# Mutating an antibody Fv against a bifunctional nuclease family protein

The starting design is an antibody Fv that sits across several strands and a neighbouring helix of its target, a bifunctional nuclease family protein from Bacillota. Nothing here comes from experiment: the structures and the binding effects are all computational predictions.

Target sequence: MVQVTIERVGLDSTTDQGVIILADLSKTTIIPIWVRTLEASAIALPLQGVVPPRPLTHDLLLEVIKKLGAKVVMVLIRELKDEVFYASLVLDVDGEREEIDCRPSDAMALALRAEAPIYVADSVIMEAGIPAEDSQIQ

Starting design: VH: QVQLQQWGAGLLKPSETLSLTCAVYGGTLILEYWSWIRQPPGKGLEWIGEINQGGKTSYNPSLKSRVTMSVDTSKNQFSLKVSSVTAADTAVYFCARDLDILGGLEVWGKGTTVTVSS VL: QSVLTQPPSASGTPGQRVSISCSGSSSNSRFLFVWWYQQLPGTAPKLLIFFNSKRPSGVPDRFSGSKSGTSASLAISGLRSEDEADYYCAASESGFSTVVFGTGTKVTVL

This is the structural model for those sequences.
Amino acid sequence: MVQVTIERVGLDSTTDQGVIILADLSKTTIIPIWVRTLEASAIALPLQGVVPPRPLTHDLLLEVIKKLGAKVVMVLIRELKDEVFYASLVLDVDGEREEIDCRPSDAMALALRAEAPIYVADSVIMEAGIPAEDSQIQ
Amino acid sequence: QVQLQQWGAGLLKPSETLSLTCAVYGGTLILEYWSWIRQPPGKGLEWIGEINQGGKTSYNPSLKSRVTMSVDTSKNQFSLKVSSVTAADTAVYFCARDLDILGGLEVWGKGTTVTVSS
Amino acid sequence: QSVLTQPPSASGTPGQRVSISCSGSSSNSRFLFVWWYQQLPGTAPKLLIFFNSKRPSGVPDRFSGSKSGTSASLAISGLRSEDEADYYCAASESGFSTVVFGTGTKVTVL
């Protein structure tokens, strides 16, 4: 699996389309993940430095995880099947790893708030990765 | 359908600050990007910068030291300032809705001609 | 620093196919996603192509875009007199945070 960062989030509410652009740490490969605007907005808020006046769903979810004594360890975008991406939220619960199936958008929204690393499986990179061809990035 | 209306002073003296405003109509778009582009007479397009509704900016590196963009969410407007203008800043200035990789600069303002006299 | 190079002009007769190239240099732009814009005389630019080859609603399918490596192309099939305009490619630079326009191509319909 390869660690990635979220480079950019695009939104178009008129067509209900969103895209999350992931890149590996060397920025030699990107992975676009197509979502709807609501999913994209949950990731865009923290990236744009927007602090809502009340905690939103992902803020509340992280607080619940913490209050129950768990820690977000990492998230993994593990599989692309029939044009659908599948993700795992990995928690530490009293020294044990727990894996929860979730949407990539929810996993990434939590990872940003928890400052947890985001990974993509090698099989997903092979299917959906786009190599960078700009010499400045090499 | 999104529409853009832009305005600002069209005639400046050297060393003054250019100030333009763009109003956004026809949508309650959250967390989108808004851009300014300019075109000197008879020349090509030059991207100036972008701002999102949260106020984060990215600027053309060649202009960054003189450019400030801002957003007023209560009025659904965004603005451009270019300090210390010279004749090289004479251009038509456009605002645009920036859909990034989803669609690029999809909606453009009609342009504001800015002339910097000598 | 960043330059997207286009031919300064291209021409054809009505009904012909005209192609416009757009090239990134090895020192400049990230050439993953290419946009194309049409600018009719005296007007603001209009988006023709995004995401290398996709057309916005209302853009005729005689406009097509393609990309291979650091080179992209806009093709206009069935050239019409109203296609006489300036055409600009664009791409992202510096990790998608900046935009670079090409040098521009004037298309003339003979």
């Amino acid at each position: 699996m390869v660690q990635v960062t979220i480079e950019r989030v695009g939104l178009d509410s008129t067509t209900d389309q969103g895209v999350i652009i992931l890149a590996d740490l060397s920025k030699t490969t990107i992975i676009p993940i197509w979502v709807r605007t609501l999913e994209a907005s949950a990731i865009a808020l923290p990236l744009q430095g927007v602090v809502p006046p009340r905690p939103l769903t992902h803020d509340l979810l992280l607080e619940v995880i913490k209050k129950l004594g768990a820690k977000v360890v990492m998230v993994l975008i593990r599989e692309l099947k029939d044009e659908v991406f599948y993700a795992s939220l990995v928690l530490d619960v009293d020294g044990e790893r727990e894996e929860i199936d979730c949407r990539p958008s929810d996993a990434m929204a939590l990872a940003l708030r928890a400052e947890a690393p985001i990974y993509v499986a090698d099989s997903v990179i092979m299917e959906a990765g786009i190599p960078a061809e700009d010499s400045q990035i090499q | 359908q999104v529409q853009l209306q832009q305005w600002g002073a069209g005639l400046l003296k050297p060393s003054e600050t250019l100030s333009l405003t763009c109003a956004v109509y026809g949508g309650t778009l959250i967390l989108e990007y808004w851009s300014w582009i300019r075109q000197p007479p008879g020349k090509g397009l030059e991207w100036i910068g972008e701002i999102n509704q949260g106020g984060k900016t990215s600027y053309n590196p060649s202009l960054k030291s003189r450019v400030t963009m801002s957003v007023d969410t209560s009025k659904n407007q965004f603005s451009l300032k270019v300090s210390s203008v010279t004749a090289a800043d004479t251009a038509v200035y456009f605002c645009a809705r920036d859909l990034d990789i989803l669609g690029g600069l999809e909606v453009w303002g009609k342009g504001t001609t800015v002339t910097v006299s000598s | 620093q960043s330059v997207l190079t286009q031919p300064p002009s291209a021409s054809g007769t009505p009904g012909q196919r005209v192609s416009i190239s757009c090239s990134g240099s090895s020192s400049n732009s990230r050439f993953l996603f290419v946009w194309w814009y049409q600018q009719l005389p005296g007007t603001a630019p209009k988006l023709l192509i995004f995401f290398n080859s996709k057309r916005p609603s209302g853009v005729p399918d005689r406009f097509s875009g393609s990309k291979s490596g650091t080179s992209a192309s806009l093709a206009i099939s069935g050239l019409r007199s109203e296609d006489e305009a300036d055409y600009y490619c664009a791409a992202s630079e510096s990790g998608f945070s900046t935009v670079v326009f090409g040098t521009g191509t004037k298309v003339t319909v003979l």

Numbering runs sequentially along each chain, and binder residues are labelled VH or VL.

CDR-H3 lays VH Ile101 and Leu102 against the target's strands. VH Glu50 and Asp100 form salt bridges with target Arg8, and VH Arg97 forms one with target Asp12. On one flank, VH Leu31 rests on the helix. On the other, VL Leu32, Phe33 and Phe96 gather around target Ile30. Each step is compared with the baseline, the best design so far.

## VH Ile101Gly

VH Ile101, in CDR-H3, lies against target Val19 and Ile21. With glycine here, predicted affinity worsens, and the baseline stays.

The variant cannot be placed reliably on the target. Glycine probably gives up hydrophobic contact and loosens the loop.

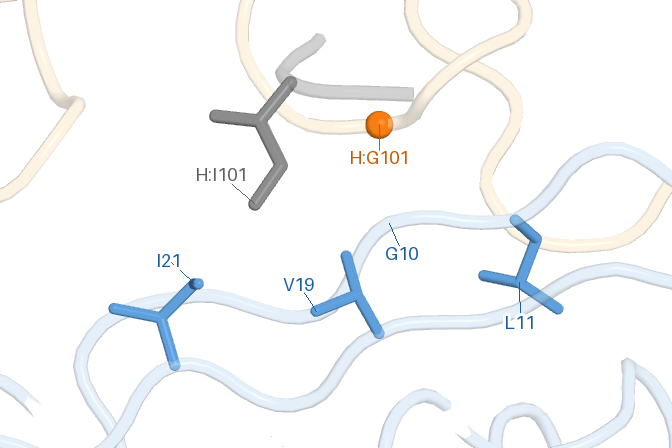
VH Ile101Gly laid onto the earlier pose, with the old residue gray, the new one orange, and target Gly10, Leu11, Val19 and Ile21 blue. Each close-up shows one of several predicted models, with close polar atoms joined by dashes; the text goes by what most predictions agree on, which may be fewer bonds.

## VL Ser29Ile and Arg30Gly

In CDR-L1, VL Ser29 makes no consistent target contact, and VL Arg30 only grazes target Lys27 and Ala132. When it comes to this pair, modelled binding gets much worse, so neither mutation is kept.

No trustworthy pose emerges. Such light contacts hardly explain the loss; the loop's shape may be disturbed, by either mutation or both.

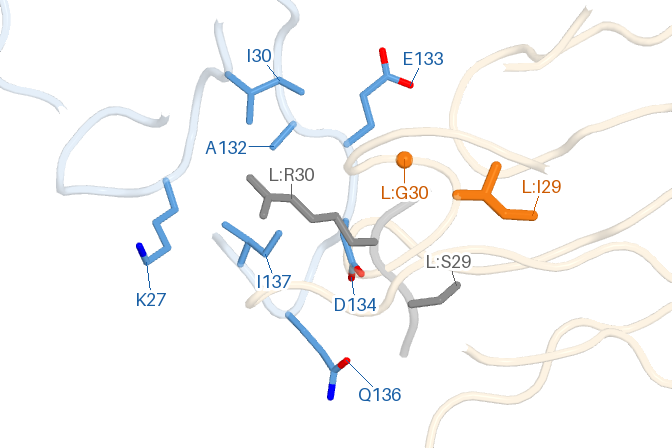
VL Ser29Ile and Arg30Gly laid onto the earlier pose, near target Lys27, Ile30 and Ala132.

## VH Leu99Arg

VH Leu99, in CDR-H3, leans on target Asp12. For predicted binding, arginine is harmful, and leucine stays.

The variant's placement is uncertain. Arginine could in principle pair with the aspartate, but VH Arg97 already does, and another positive charge may crowd it.

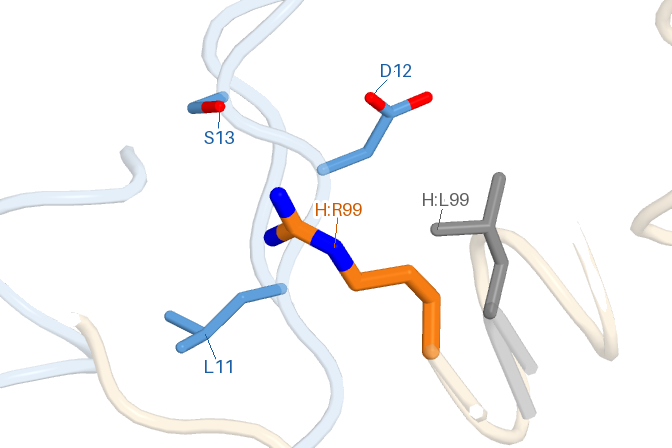
VH Leu99Arg beside target Leu11, Asp12 and Ser13.

## VL Arg30Gly and Ser92Trp

VL Arg30 skims target Lys27 and Ala132, while VL Ser92, in CDR-L3, has no regular target partner. Computed affinity worsens with these mutations, and the baseline holds.

There is no dependable pose to interpret. Both variants carrying VL Arg30Gly lose ground, which casts suspicion on the glycine, but neither isolates it.

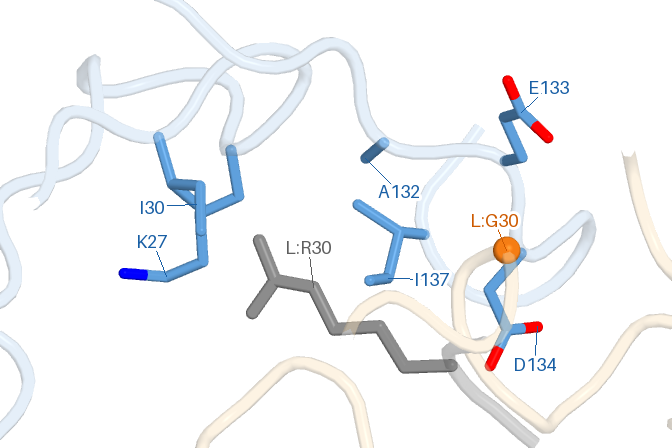
VL Arg30Gly laid onto the earlier pose, near target Lys27, Ala132 and Glu133.

## VL Phe31Asn

VL Phe31 sits in CDR-L1 without a persistent target contact. With asparagine, predicted binding gets far worse, and the mutation is dropped.

The contacts do not explain this, and the variant's pose is unresolved. The ring may support the loop from within the antibody.

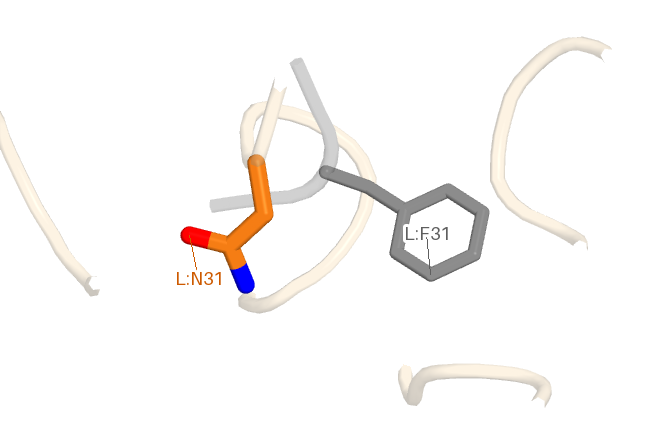
VL Phe31Asn, with no target residue near enough to draw.

## VH Asn52Asp

VH Asn52, in CDR-H2, rests against target Gln48. The mutation is harmful to modelled binding, so asparagine remains.

Again the complex cannot be modelled with confidence. Aspartate is about the same size, so the added charge or lost hydrogen-bond donor is the likelier cause.

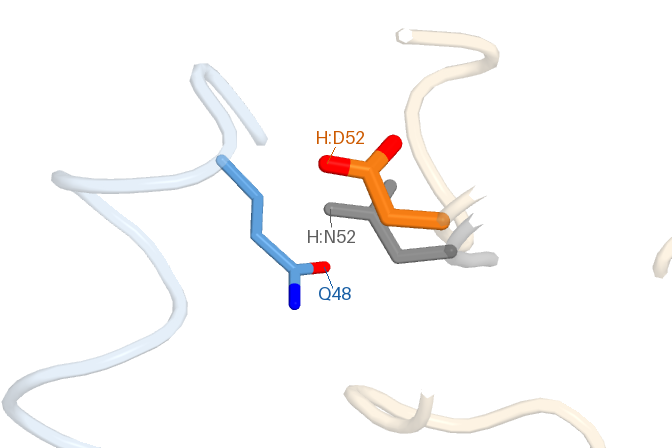
VH Asn52Asp next to target Gln48.

## VL Leu32Trp

VL Leu32, in CDR-L1, touches target Ile30 and Ala132. With tryptophan, predicted affinity improves, and this variant becomes the baseline.

The indole keeps those contacts, reaches target Lys27, Thr28, Ile130 and Pro131, and hydrogen-bonds to the Ile130 backbone. It seems to span the space between strand and loops better than leucine can. Elsewhere, VH Glu32 gains contact with target Leu11 and hydrogen bonds to Ser13.

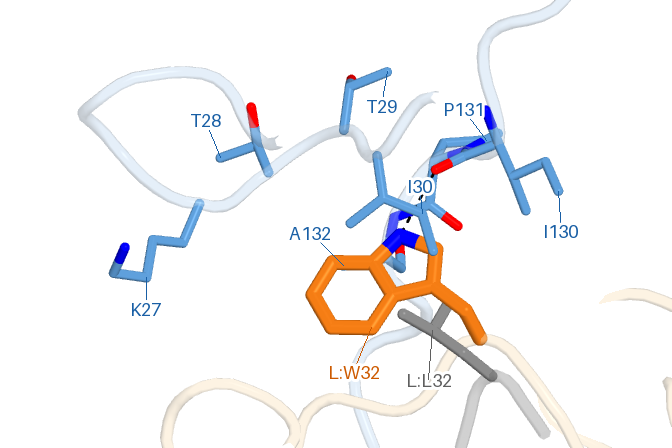
VL Leu32Trp among target Lys27 to Ile30 and Ile130 to Ala132.

## VH Gln53Tyr

VH Gln53, in CDR-H2, just brushes target Gln48. As for tyrosine here, computed binding gets better, and the mutation is carried forward.

VH Tyr53 hydrogen-bonds through its backbone to target Gln48 and lies against Val50. The ring plausibly suits that nonpolar side chain and steadies CDR-H2. VL Arg30 also gains a hydrogen bond to the backbone of target Lys27.

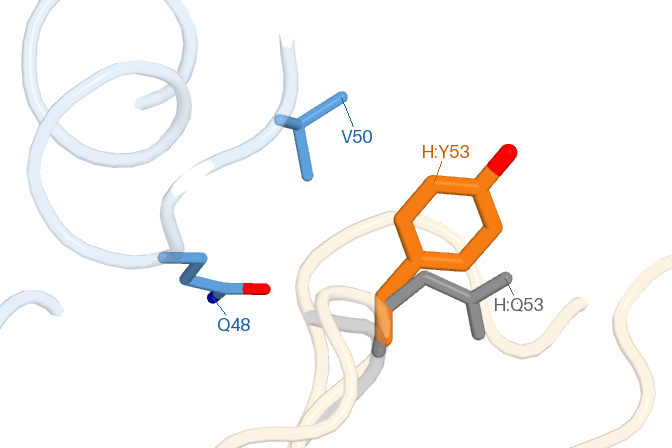
VH Gln53Tyr with target Gln48 and Val50.

## VH Asp100Phe and VL Ser53Asn

VH Asp100, in CDR-H3, is salt-bridged to target Arg8, while VL Ser53, in CDR-L2, has no lasting target contact. Together the mutations are beneficial for predicted binding, and both join the baseline.

VH Phe100 loses the salt bridge but stays against target Arg8 and takes over the Ile21 contact from VH Ile101. VL Asn53 still has no steady partner. An aromatic face may suit an arginine whose charge VH Glu50 already balances, though neither mutation is tested alone.

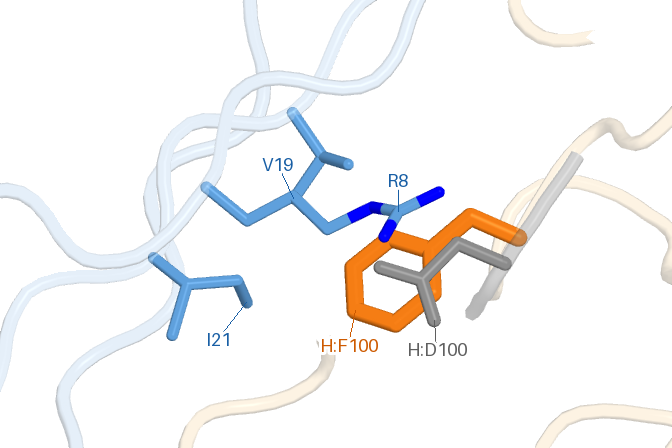
VH Asp100Phe with target Arg8, Val19 and Ile21.

## VH Ile30Phe

VH Ile30, in CDR-H1, does not consistently reach the target. With phenylalanine, expected affinity worsens sharply, and the baseline is unchanged.

The pose shifts: VH Phe30 meets target Ser41 and Leu45, while VH Leu31 loses both, along with Ala44. The ring appears to displace a neighbour that fits the helix better.

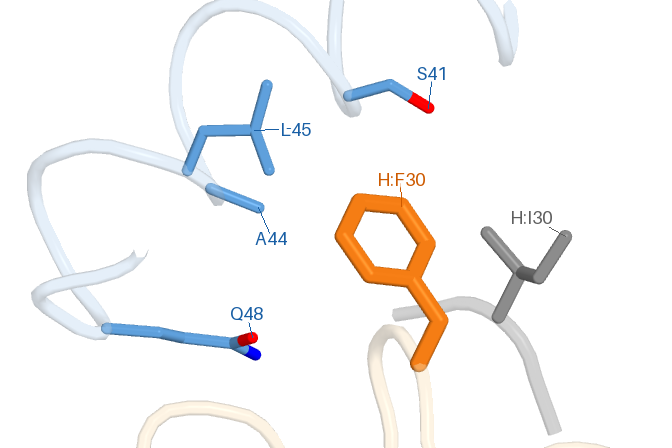
VH Ile30Phe beside target Ser41, Ala44, Leu45 and Gln48.

## VH Leu102Ala

VH Leu102, in CDR-H3, nestles among target Gly10, Leu11, Gln17, Gly18, Val19 and Trp34. With alanine, modelled binding gets much worse, so leucine is retained.

The Fv moves, VH Ala102 only grazes target Arg8, and VH Ile101 loses its contact with target Trp34. The target's glycines probably leave a hollow that a methyl group cannot fill.

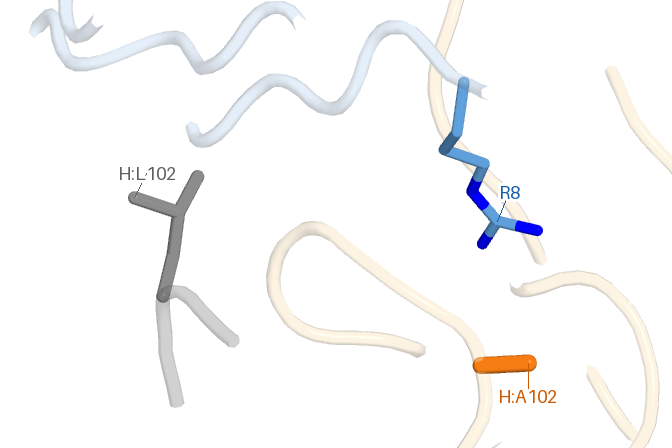
VH Leu102Ala near target Arg8, with the old binder laid onto the new pose.

## VL Phe31Arg and Trp32Tyr

VL Phe31 now brushes target Ser135, and VL Trp32 covers target Thr28 to Ile30 and Ile130 to Ala132. The pair is harmful to computed binding and is set aside.

In a shifted pose, VL Arg31 only skims target Glu133 and Ser135. VL Tyr32 hydrogen-bonds to the target Lys27 backbone but keeps just Ile30 and Ala132 of the old patch, and VL Phe51 leaves target Trp34. The smaller ring, the loss of VL Phe31, or both could be responsible.

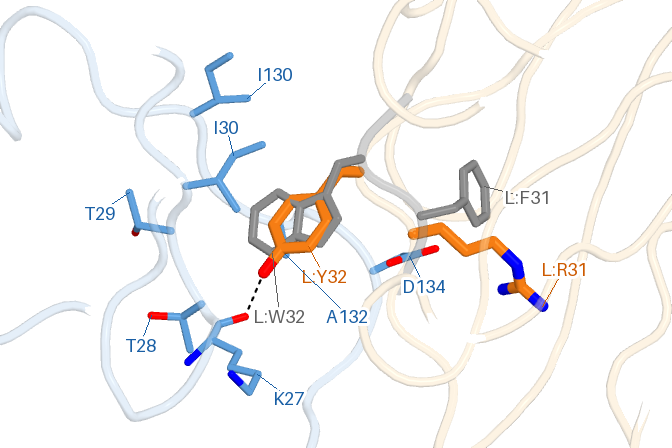
VL Phe31Arg and Trp32Tyr near target Lys27, Ile30, Ile130 and Ala132.

## VL Phe51Met

VL Phe51, in CDR-L2, lies against target Trp34. Predicted affinity worsens with methionine, and phenylalanine stays.

VL Met51 makes no stable target contact, suggesting that the tryptophan prefers a rigid aromatic partner. Across the interface, VH Leu31 also loses its packing on the helix, where VH Ile30 moves in.

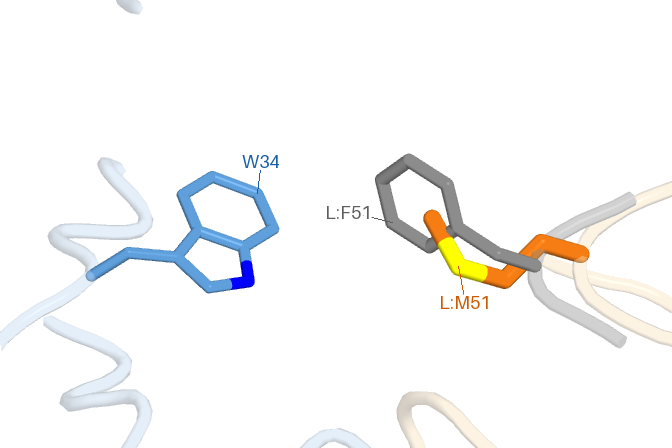
VL Phe51Met with target Trp34.

## VL Gly95Phe and Phe96Leu

In CDR-L3, VL Gly95 lightly touches target Glu7. VL Phe96 contacts target Glu7, Arg8, Ile21 and Ile30, and its backbone hydrogen-bonds to Arg8. With both mutations, predicted binding stays about where it is, and the baseline is kept.

VL Phe95 now meets target Glu7, Ala23, Lys27 and Ile30, while VL Leu96 retains only the backbone bond. The new ring may roughly compensate for the old one.

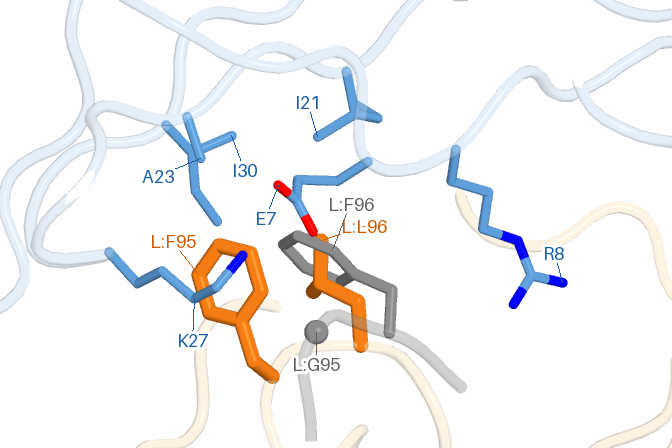
VL Gly95Phe and Phe96Leu with target Glu7, Arg8, Ile21, Ala23, Lys27 and Ile30.

## The final design and what the target wants

The best design carries VH Gln53Tyr and Asp100Phe with VL Leu32Trp and Ser53Asn. Its predicted binding ranks far above the start's, and its interface is modelled with confidence.

Final design: VH: QVQLQQWGAGLLKPSETLSLTCAVYGGTLILEYWSWIRQPPGKGLEWIGEINYGGKTSYNPSLKSRVTMSVDTSKNQFSLKVSSVTAADTAVYFCARDLFILGGLEVWGKGTTVTVSS VL: QSVLTQPPSASGTPGQRVSISCSGSSSNSRFWFVWWYQQLPGTAPKLLIFFNNKRPSGVPDRFSGSKSGTSASLAISGLRSEDEADYYCAASESGFSTVVFGTGTKVTVL

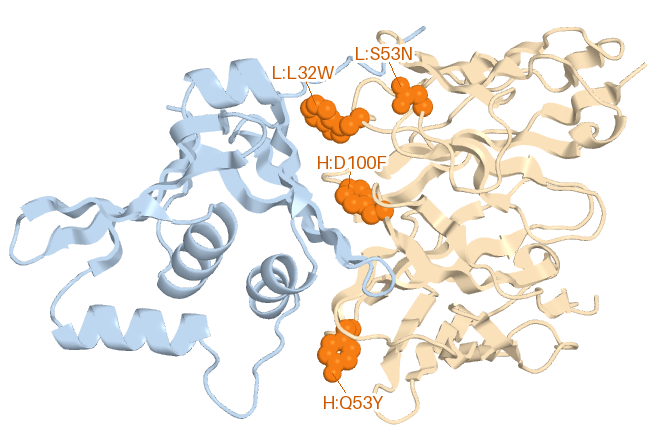
The whole final complex, target pale blue and binder pale orange, with side chains that differ from the start as orange spheres.

The predictions favor a hydrophobic CDR-H3 on the target's strands: VH Phe100 against Arg8 and Ile21, and full-sized aliphatic side chains at VH 101 and 102 against Val19 and Trp34. Beside them, VH Glu50 and Arg97 pair with target Arg8 and Asp12, although no step tests those binder residues.

Around this core, they favor aromatics: VL Trp32 between target Ile30 and the Ile130 loop, VL Phe51 on target Trp34, a ring at VL 96 or 95, and VH Tyr53 on target Val50. They also favor leaving VH Leu31 on the helix, with binder backbone groups hydrogen-bonding to target Gln48.

They disfavor trimming VH 101 or 102, placing arginine at VH 99 or aspartate at VH 52, and enlarging VH 30 to phenylalanine. They also argue for preserving VL 29 to 31, especially VL Phe31, whose replacement by asparagine is costly despite how little it touches the target.